Engineer: The target is a YdhG-like domain-containing protein.

Target sequence: MATEPGDADVEAYVAAVEHPVRRRDAQRLLDLMGRISDERPRMWGSSIVGFGQYHYRYPSGREGDGPTASFSPRKAAITVYLPDGVGPHADELARLGAHTTGKGCLYLKDLDAVDLRVLEGIVRSSYETVTDGVFGSRAEG

Starting nanobody, numbered sequentially: QVQLQESGGGLVQPGGSLRLSCAASGSGVIIYTFGWYRQPPGKQREWVATISKRGRIHYADSVKGRFAISRDNAKNTVYLQMNDLKPEDTAVYYCNAFIKGRFSWGQGTQVTVSS

Folding the sequences together gives this model.
């Protein structure tokens, strides 16, 4: 299992983020994802702050759990995870502002450089997709 | 911003019950999630239970079936009904509010379970 939810102190983790832009933006994502999920934040591993939990199953039969919405403040950027992939959000991403992407990931260097209403829409759409019964599969890309 | 006031702690014998209350106050308060945490003597503070604004509830395994969390949104108050108390439940119990990405903590109330 790659990542498990735990009870490590999210508040302390976010407060200890050294980069001031990452720390500010982590606080903003705590609020945004808290509003979307109606869940308490939990640490997933050492660096992922997650909201909600979903179960997935690969075609091979391997299974696991992941946070339904989550972020990780990294040195170079904040990662926002999209379990339904980036493809479903292409139109919104074109209107988001400064970002880059990876497989199932959105990278944001400065939330002041993006439209937060667009970001909230992307995260909410992703959260609802994962919650509404795409259980047992992860998005491809 | 948000101020939390716990009450209801005390001394109780094993097998007994206590009900903790925590009232939240502050201008424009919309509490996303209330939580109860506890710090046993000489140990780290640990999570006990949470209840969301919409009533979604989670419990730590060690208290499932014995403790019940509830909230009254009109009074902005959270409760923890603690039944079948055991000596290992002895701790300072802290109320917590998660709101707008921030956490607020009460001062704590002592619960002692002793014969």
């Amino acid at each position: 299992m790659a990542t498990e939810p735990g009870d490590a102190d999210v508040e302390a983790y976010v407060a200890a983020v050294e980069h001031p832009v990452r720390r500010r933006d982590a606080q903003r994502l705590l609020d945004l994802m808290g509003r979307i999920s109606d869940e308490r934040p939990r640490m997933w591993g050492s660096s992922i702050v997650g909201f909600g939990q979903y179960h997935y199953r690969y075609p091979s039969g391997r299974e696991g759990d992941g946070p339904t919405a989550s972020f990780s403040p990294r040195k170079a950027a904040i990662t926002v995870y999209l379990p339904d992939g980036v493809g479903p959000h292409a139109d919104e991403l074109a209107r988001l502002g400064a970002h880059t992407t990876g497989k199932g990931c959105l990278y944001l260097k400065d939330l002041d450089a993006v439209d937060l209403r667009v970001l909230e829409g992307i995260v909410r759409s992703s959260y609802e997709t994962v919650t509404d019964g795409v259980f047992g599969s992860r998005a491809e890309g | 911003q948000v101020q939390l006031q716990e009450s209801g702690g005390g001394l109780v014998q094993p097998g007994g019950s206590l009900r903790l209350s925590c009232a939240a106050s502050g201008s424009g308060v919309i509490i996303y999630t209330f939580g109860w945490y506890r710090q046993p003597p000489g140990k780290q503070r640990e999570w006990v239970a949470t209840i969301s604004k919409r009533g979604r509830i989670h419990y730590a395994d060690s208290v499932k079936g014995r403790f019940a969390i509830s909230r009254d949104n009109a009074k902005n108050t959270v409760y923890l009904q603690m039944n079948d108390l055991k000596p290992e439940d002895t701790a300072v119990y802290y109320c917590n509010a998660f709101i707008k990405g921030r956490f607020s903590w009460g001062q704590g109330t002592q619960v002692t379970v002793s014969s």

The structures, and every gain, loss or tie discussed here, are computed rather than measured.

Is H58T in the binder an upgrade?

Analyst: No, a large predicted downgrade. H58, in CDR2, hydrogen-bonds to the target's E39. Threonine may be too short to reach that carboxylate, though the mutant has no reliable pose to check.

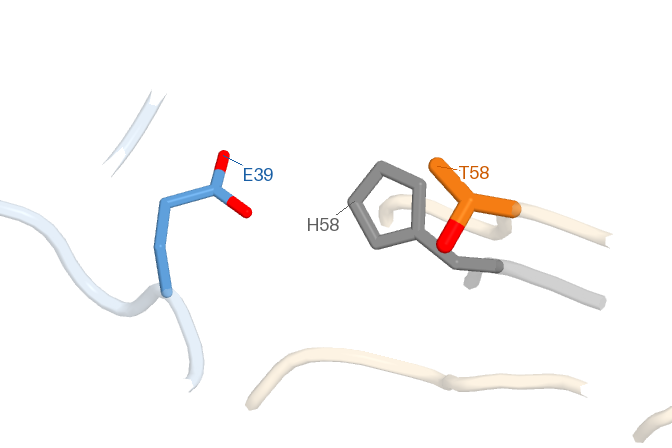
Binder mutation H58T beside target E39, with the old side chain gray, the new one orange and target residues blue. Here and below, any dashes link polar atoms that lie close in one sampled model; the text counts only contacts that most of the models share.

Engineer: Would F103W be a step backward?

Analyst: Yes, predicted binding worsens. F103, in CDR3, rests against the target's E11 and P41. Tryptophan's larger ring may fit poorly there, but its placement is uncertain.

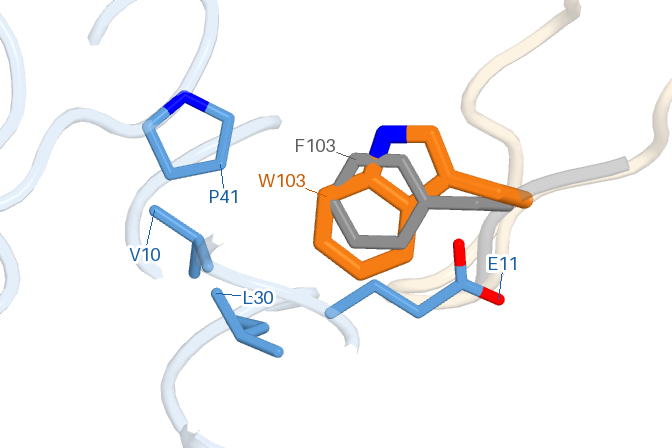
F103W with target V10, E11, L30 and P41.

Engineer: Is R54Y expected to increase affinity?

Analyst: No change is expected. In CDR2, R54 lies against the target's D38 and forms a backbone hydrogen bond with it. Tyrosine keeps the packing without the bond, so a positive charge seems dispensable here. The working design keeps arginine.

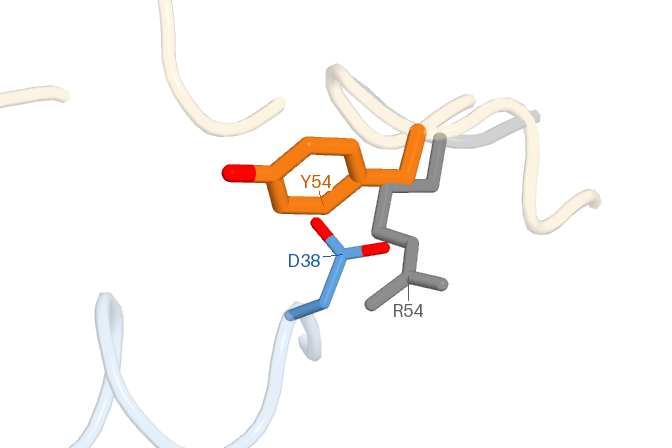
R54Y with target D38.

Engineer: Does the binder bind better with Y32I?

Analyst: No, about the same in the predictions, so it isn't kept. Y32, in CDR1, hydrogen-bonds to the target's D31 and touches G34 and R35, while isoleucine leans on D38 instead. Binder F98 takes over from W47 against target R40, and binder H58 and W105 lose their hydrogen bonds to target E39 and E11. The contacts don't explain why this costs so little.

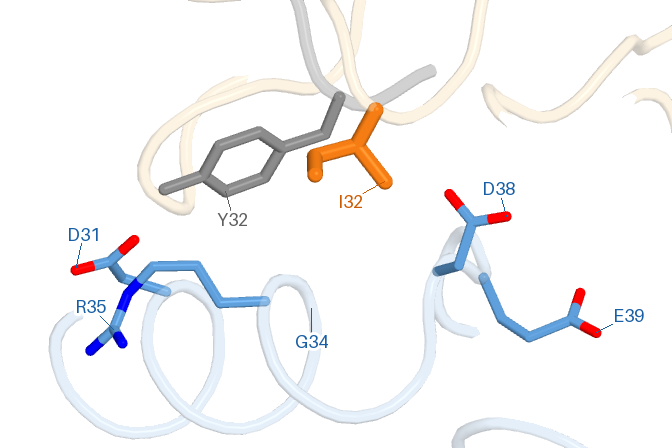
Y32I with target D31, G34, R35, D38 and E39.

Engineer: Is T50I likely to strengthen binding?

Analyst: No, it is predicted to weaken it greatly. T50, in CDR2, sits against the target's R40. A bulkier, nonpolar side chain may suit that charged neighbor poorly, although the mutant cannot be placed with confidence.

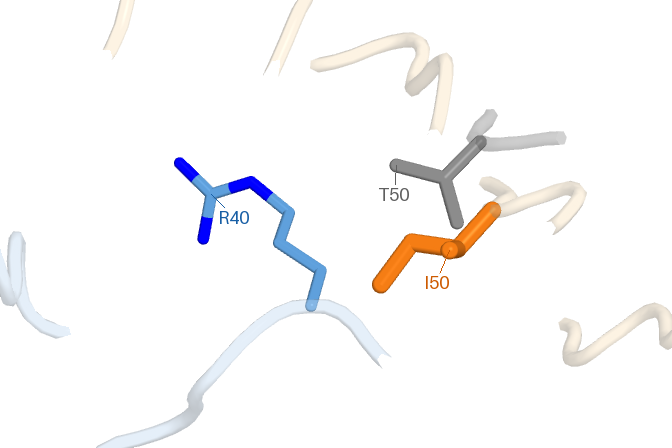
T50I with target R40.

Engineer: Would the F103M mutant be preferred over the working design?

Analyst: No, the working design is predicted to bind far better. Flexible methionine yields no dependable pose, perhaps because it lacks the flat face that phenylalanine presents to the target's E11 and P41.

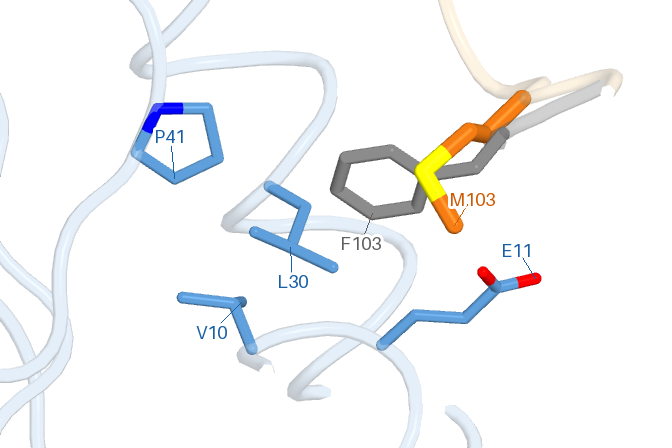
F103M, overlaid on the earlier design's pose, with target V10, E11, L30 and P41.

Engineer: Is S52K an upgrade?

Analyst: No, a steep downgrade in the predictions. S52, in CDR2, nestles against the target's D38 and hydrogen-bonds to it. Lysine complements the charge but may be too long for the space, and its pose is unresolved.

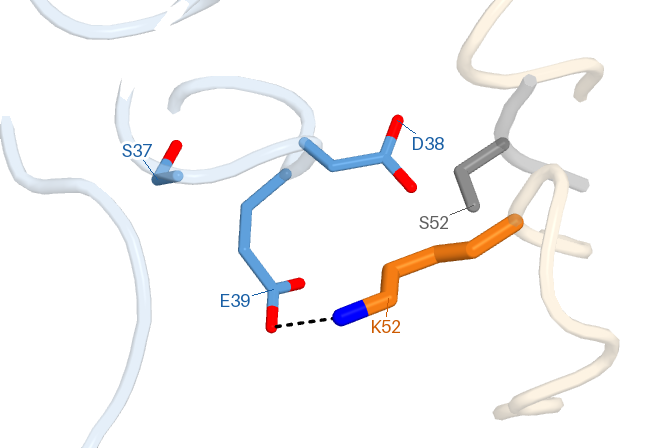
S52K with target S37, D38 and E39.

Engineer: Would G101E set the binder back?

Analyst: Yes, modelled binding worsens sharply, and the arrangement becomes uncertain. G101, in CDR3, only grazes the target's Q27, L30 and D31. Glutamate could crowd that helix, repel D31 or disturb a loop shape that needs glycine.

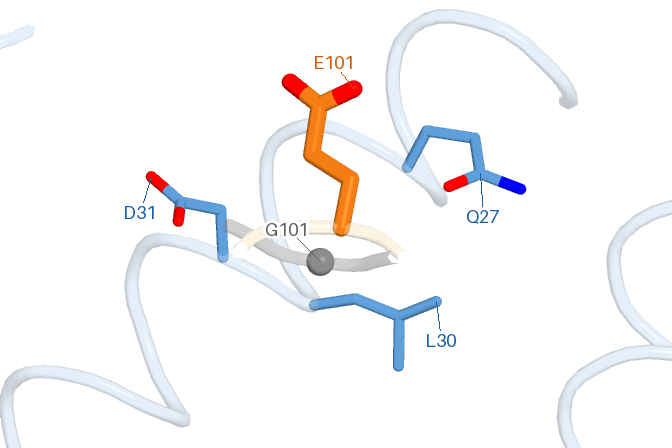
G101E with target Q27, L30 and D31.

Engineer: Should we expect higher affinity from F103R?

Analyst: No, a large decrease is expected, with no trustworthy pose. Arginine could in principle pair with the target's E11, but phenylalanine's snug, nonpolar fit against E11 and P41 seems to matter more.

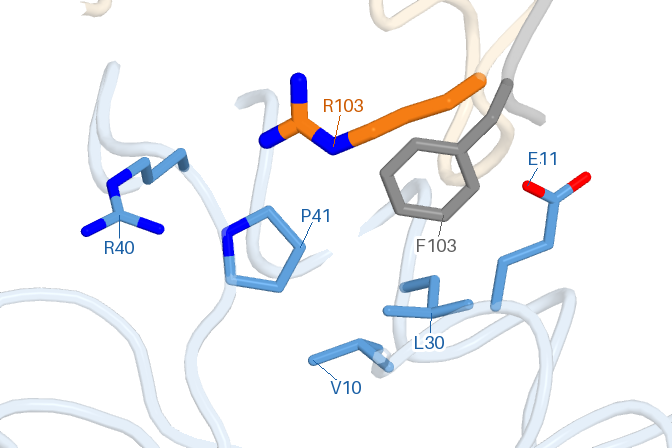
F103R, overlaid on the earlier design's pose, with target V10, E11, L30, R40 and P41.

Engineer: Does S52H give better binding?

Analyst: No, predicted binding is much worse. Histidine can donate a hydrogen bond, as serine does to the target's D38, yet no clear pose emerges. With lysine also faring badly, size is the likely problem.

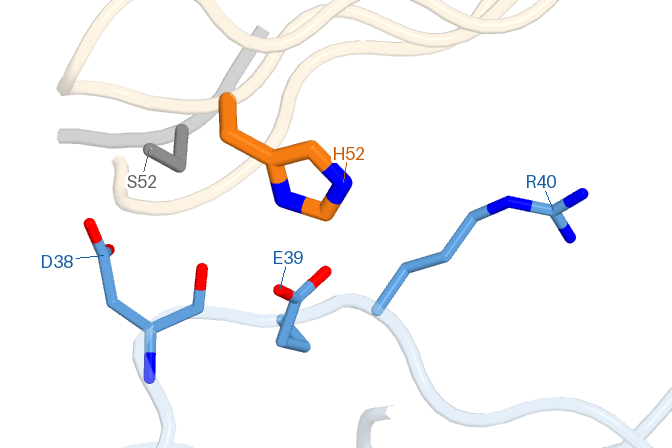
S52H with target D38, E39 and R40.

Engineer: Is K100G likely to strengthen binding?

Analyst: Yes, the predictions say so, and it joins the working design. K100, in CDR3, merely brushes the target's D31, and glycine just skims D31 and Q27. Binder Y32 loses its bond to target D31 and its contact with R35, and binder F98 leaves target F51. These losses don't explain the gain; glycine may let the loop settle more comfortably.

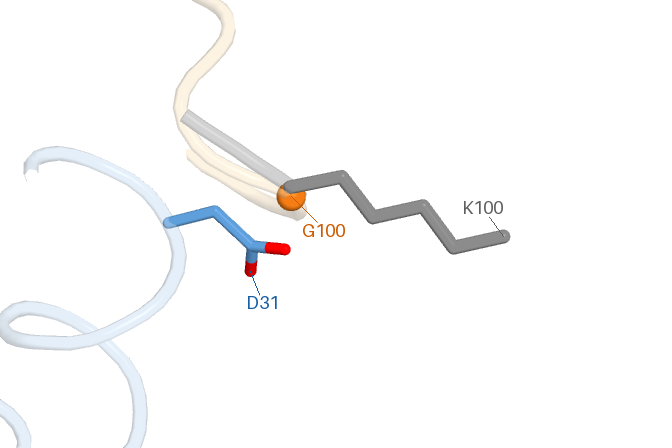
K100G with target D31.

Engineer: Would a G101W mutant be preferred now?

Analyst: No, the working design wins by a wide predicted margin. With K100G in place, G101 makes a backbone hydrogen bond to the target's Q27. A bulky ring may prevent that close approach, though where this mutant sits is unclear.

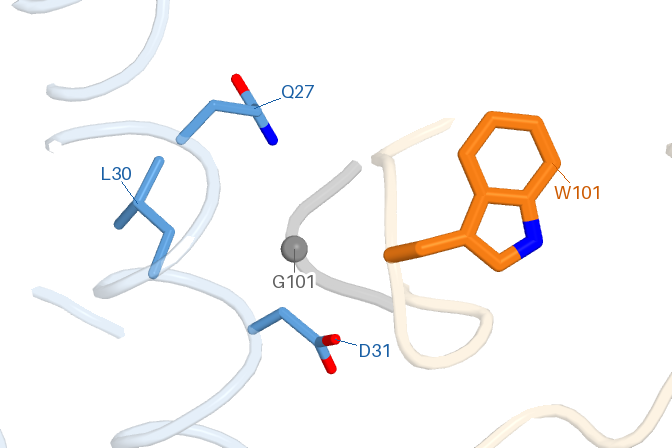
G101W, overlaid on the earlier design's pose, with target Q27, L30 and D31.

Engineer: Is G101R an upgrade?

Analyst: No, a major predicted downgrade, again without a credible pose to preserve the bond to target Q27. Acidic, aromatic and basic replacements all fare badly, which points to a need for glycine's small size or backbone freedom.

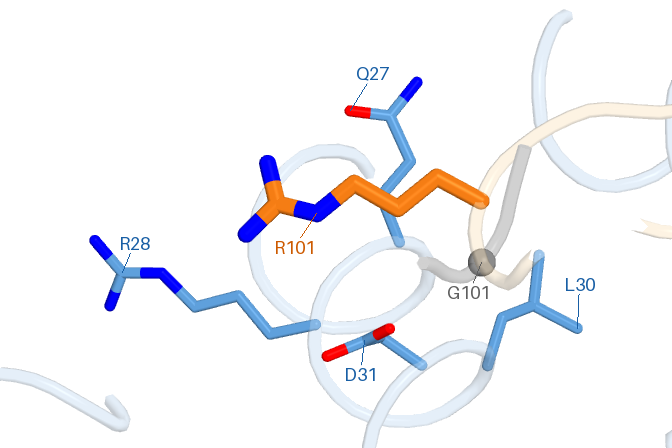
G101R with target Q27, R28, L30 and D31.

Engineer: Would T33I be a step backward?

Analyst: No, a big step forward in the predictions, and it is carried on. T33, in CDR1, hardly reaches the target's D38, whereas isoleucine fits against E39 and R40, probably using the nonpolar parts of those charged residues. Binder Y32 regains its bond to target D31 and packs against D31 and R35. Backbone hydrogen bonds disappear between binder K53 and R54 and target D38, and between binder G101 and target Q27, but the closer packing apparently outweighs that.

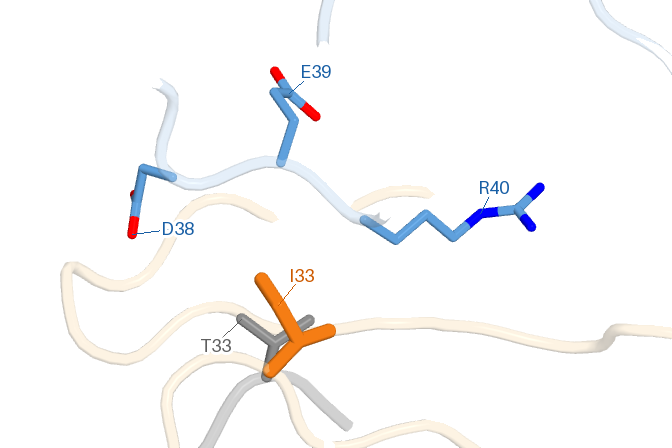
T33I with target D38, E39 and R40.

Engineer: Is Y32H expected to increase affinity?

Analyst: Yes, an increase is expected, so the working design adopts it. Tyrosine engages the target's D31 and R35; the shorter histidine rests on G34 and hydrogen-bonds to D38. Binder I33 loses contact with target R40. Isoleucine at 32 also reached D38, without bonding or benefit, so the polar ring may be what helps, although that comparison predates K100G and T33I.

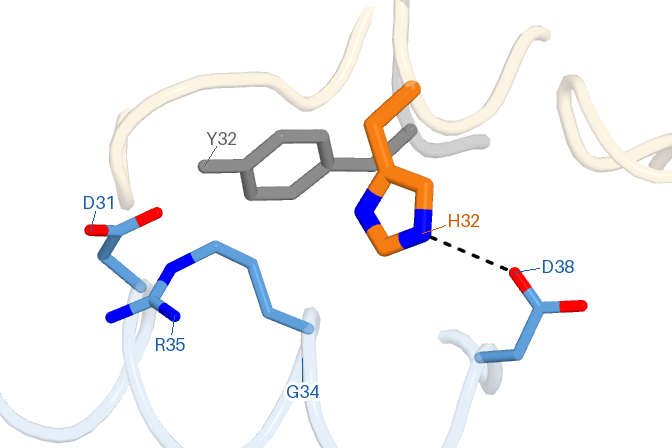
Y32H with target D31, G34, R35 and D38.

Engineer: Does the binder do better with R54K?

Analyst: No, modelled binding is about the same, and arginine stays. R54 now forms a salt bridge with the target's D38. Lysine keeps only the packing, while binder I33 regains target R40. As with tyrosine, this position appears forgiving.

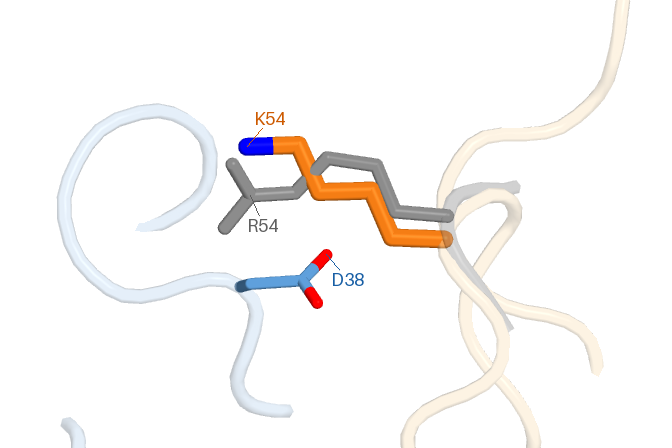
R54K with target D38.

Engineer: Is I33Y likely to strengthen binding?

Analyst: No, it is predicted to weaken it substantially. Isoleucine lies against the target's E39, whereas tyrosine reaches R40 and P41. Binder H32 and R54 gain hydrogen bonds to the backbone of target G34 and R35, respectively, but binder H58 stops packing on E39. The large ring may loosen the fit around E39.

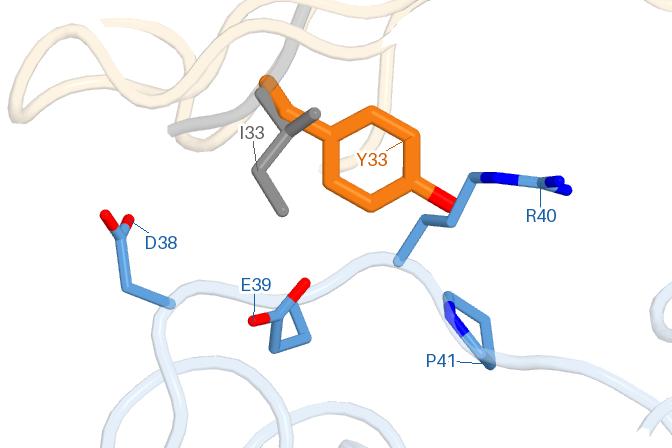
I33Y with target D38, E39, R40 and P41.

Engineer: Which design comes out best overall?

Analyst: The one carrying K100G+T33I+Y32H. It is predicted to bind far better than the starting nanobody, with a confidently modelled interface.

Final sequence: QVQLQESGGGLVQPGGSLRLSCAASGSGVIIHIFGWYRQPPGKQREWVATISKRGRIHYADSVKGRFAISRDNAKNTVYLQMNDLKPEDTAVYYCNAFIGGRFSWGQGTQVTVSS

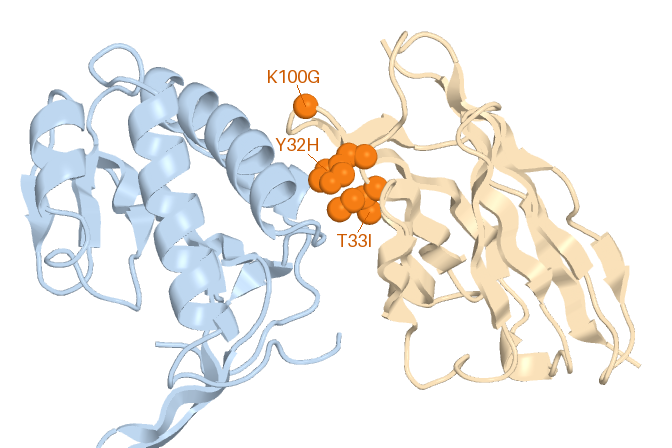
The whole final complex, with the target pale blue, the binder pale orange and side chains that differ from the start as orange spheres.

Engineer: What does this target want from a binder?

Analyst: The predictions favor a close fit around the target's loop from D38 to P41. Its acidic D38 and E39 take hydrogen bonds from binder H32, S52 and H58, and salt bridges from R56 and R54, though position 54 tolerates lysine or tyrosine. Binder position 33 does best with medium-sized, nonpolar isoleucine against E39.

Aromatic side chains cover the rest: binder W47 on target R40, F98 on L30 and P41, and F103 on E11 and P41, with W105 hydrogen-bonding to E11. Glycine is favored at binder positions 100 and 101.

The predictions argue against enlarging binder T50, S52 or G101, shortening H58 to threonine, putting tyrosine at 33, or replacing F103. Adding a positive charge near an acidic target residue is no substitute for a side chain that fits.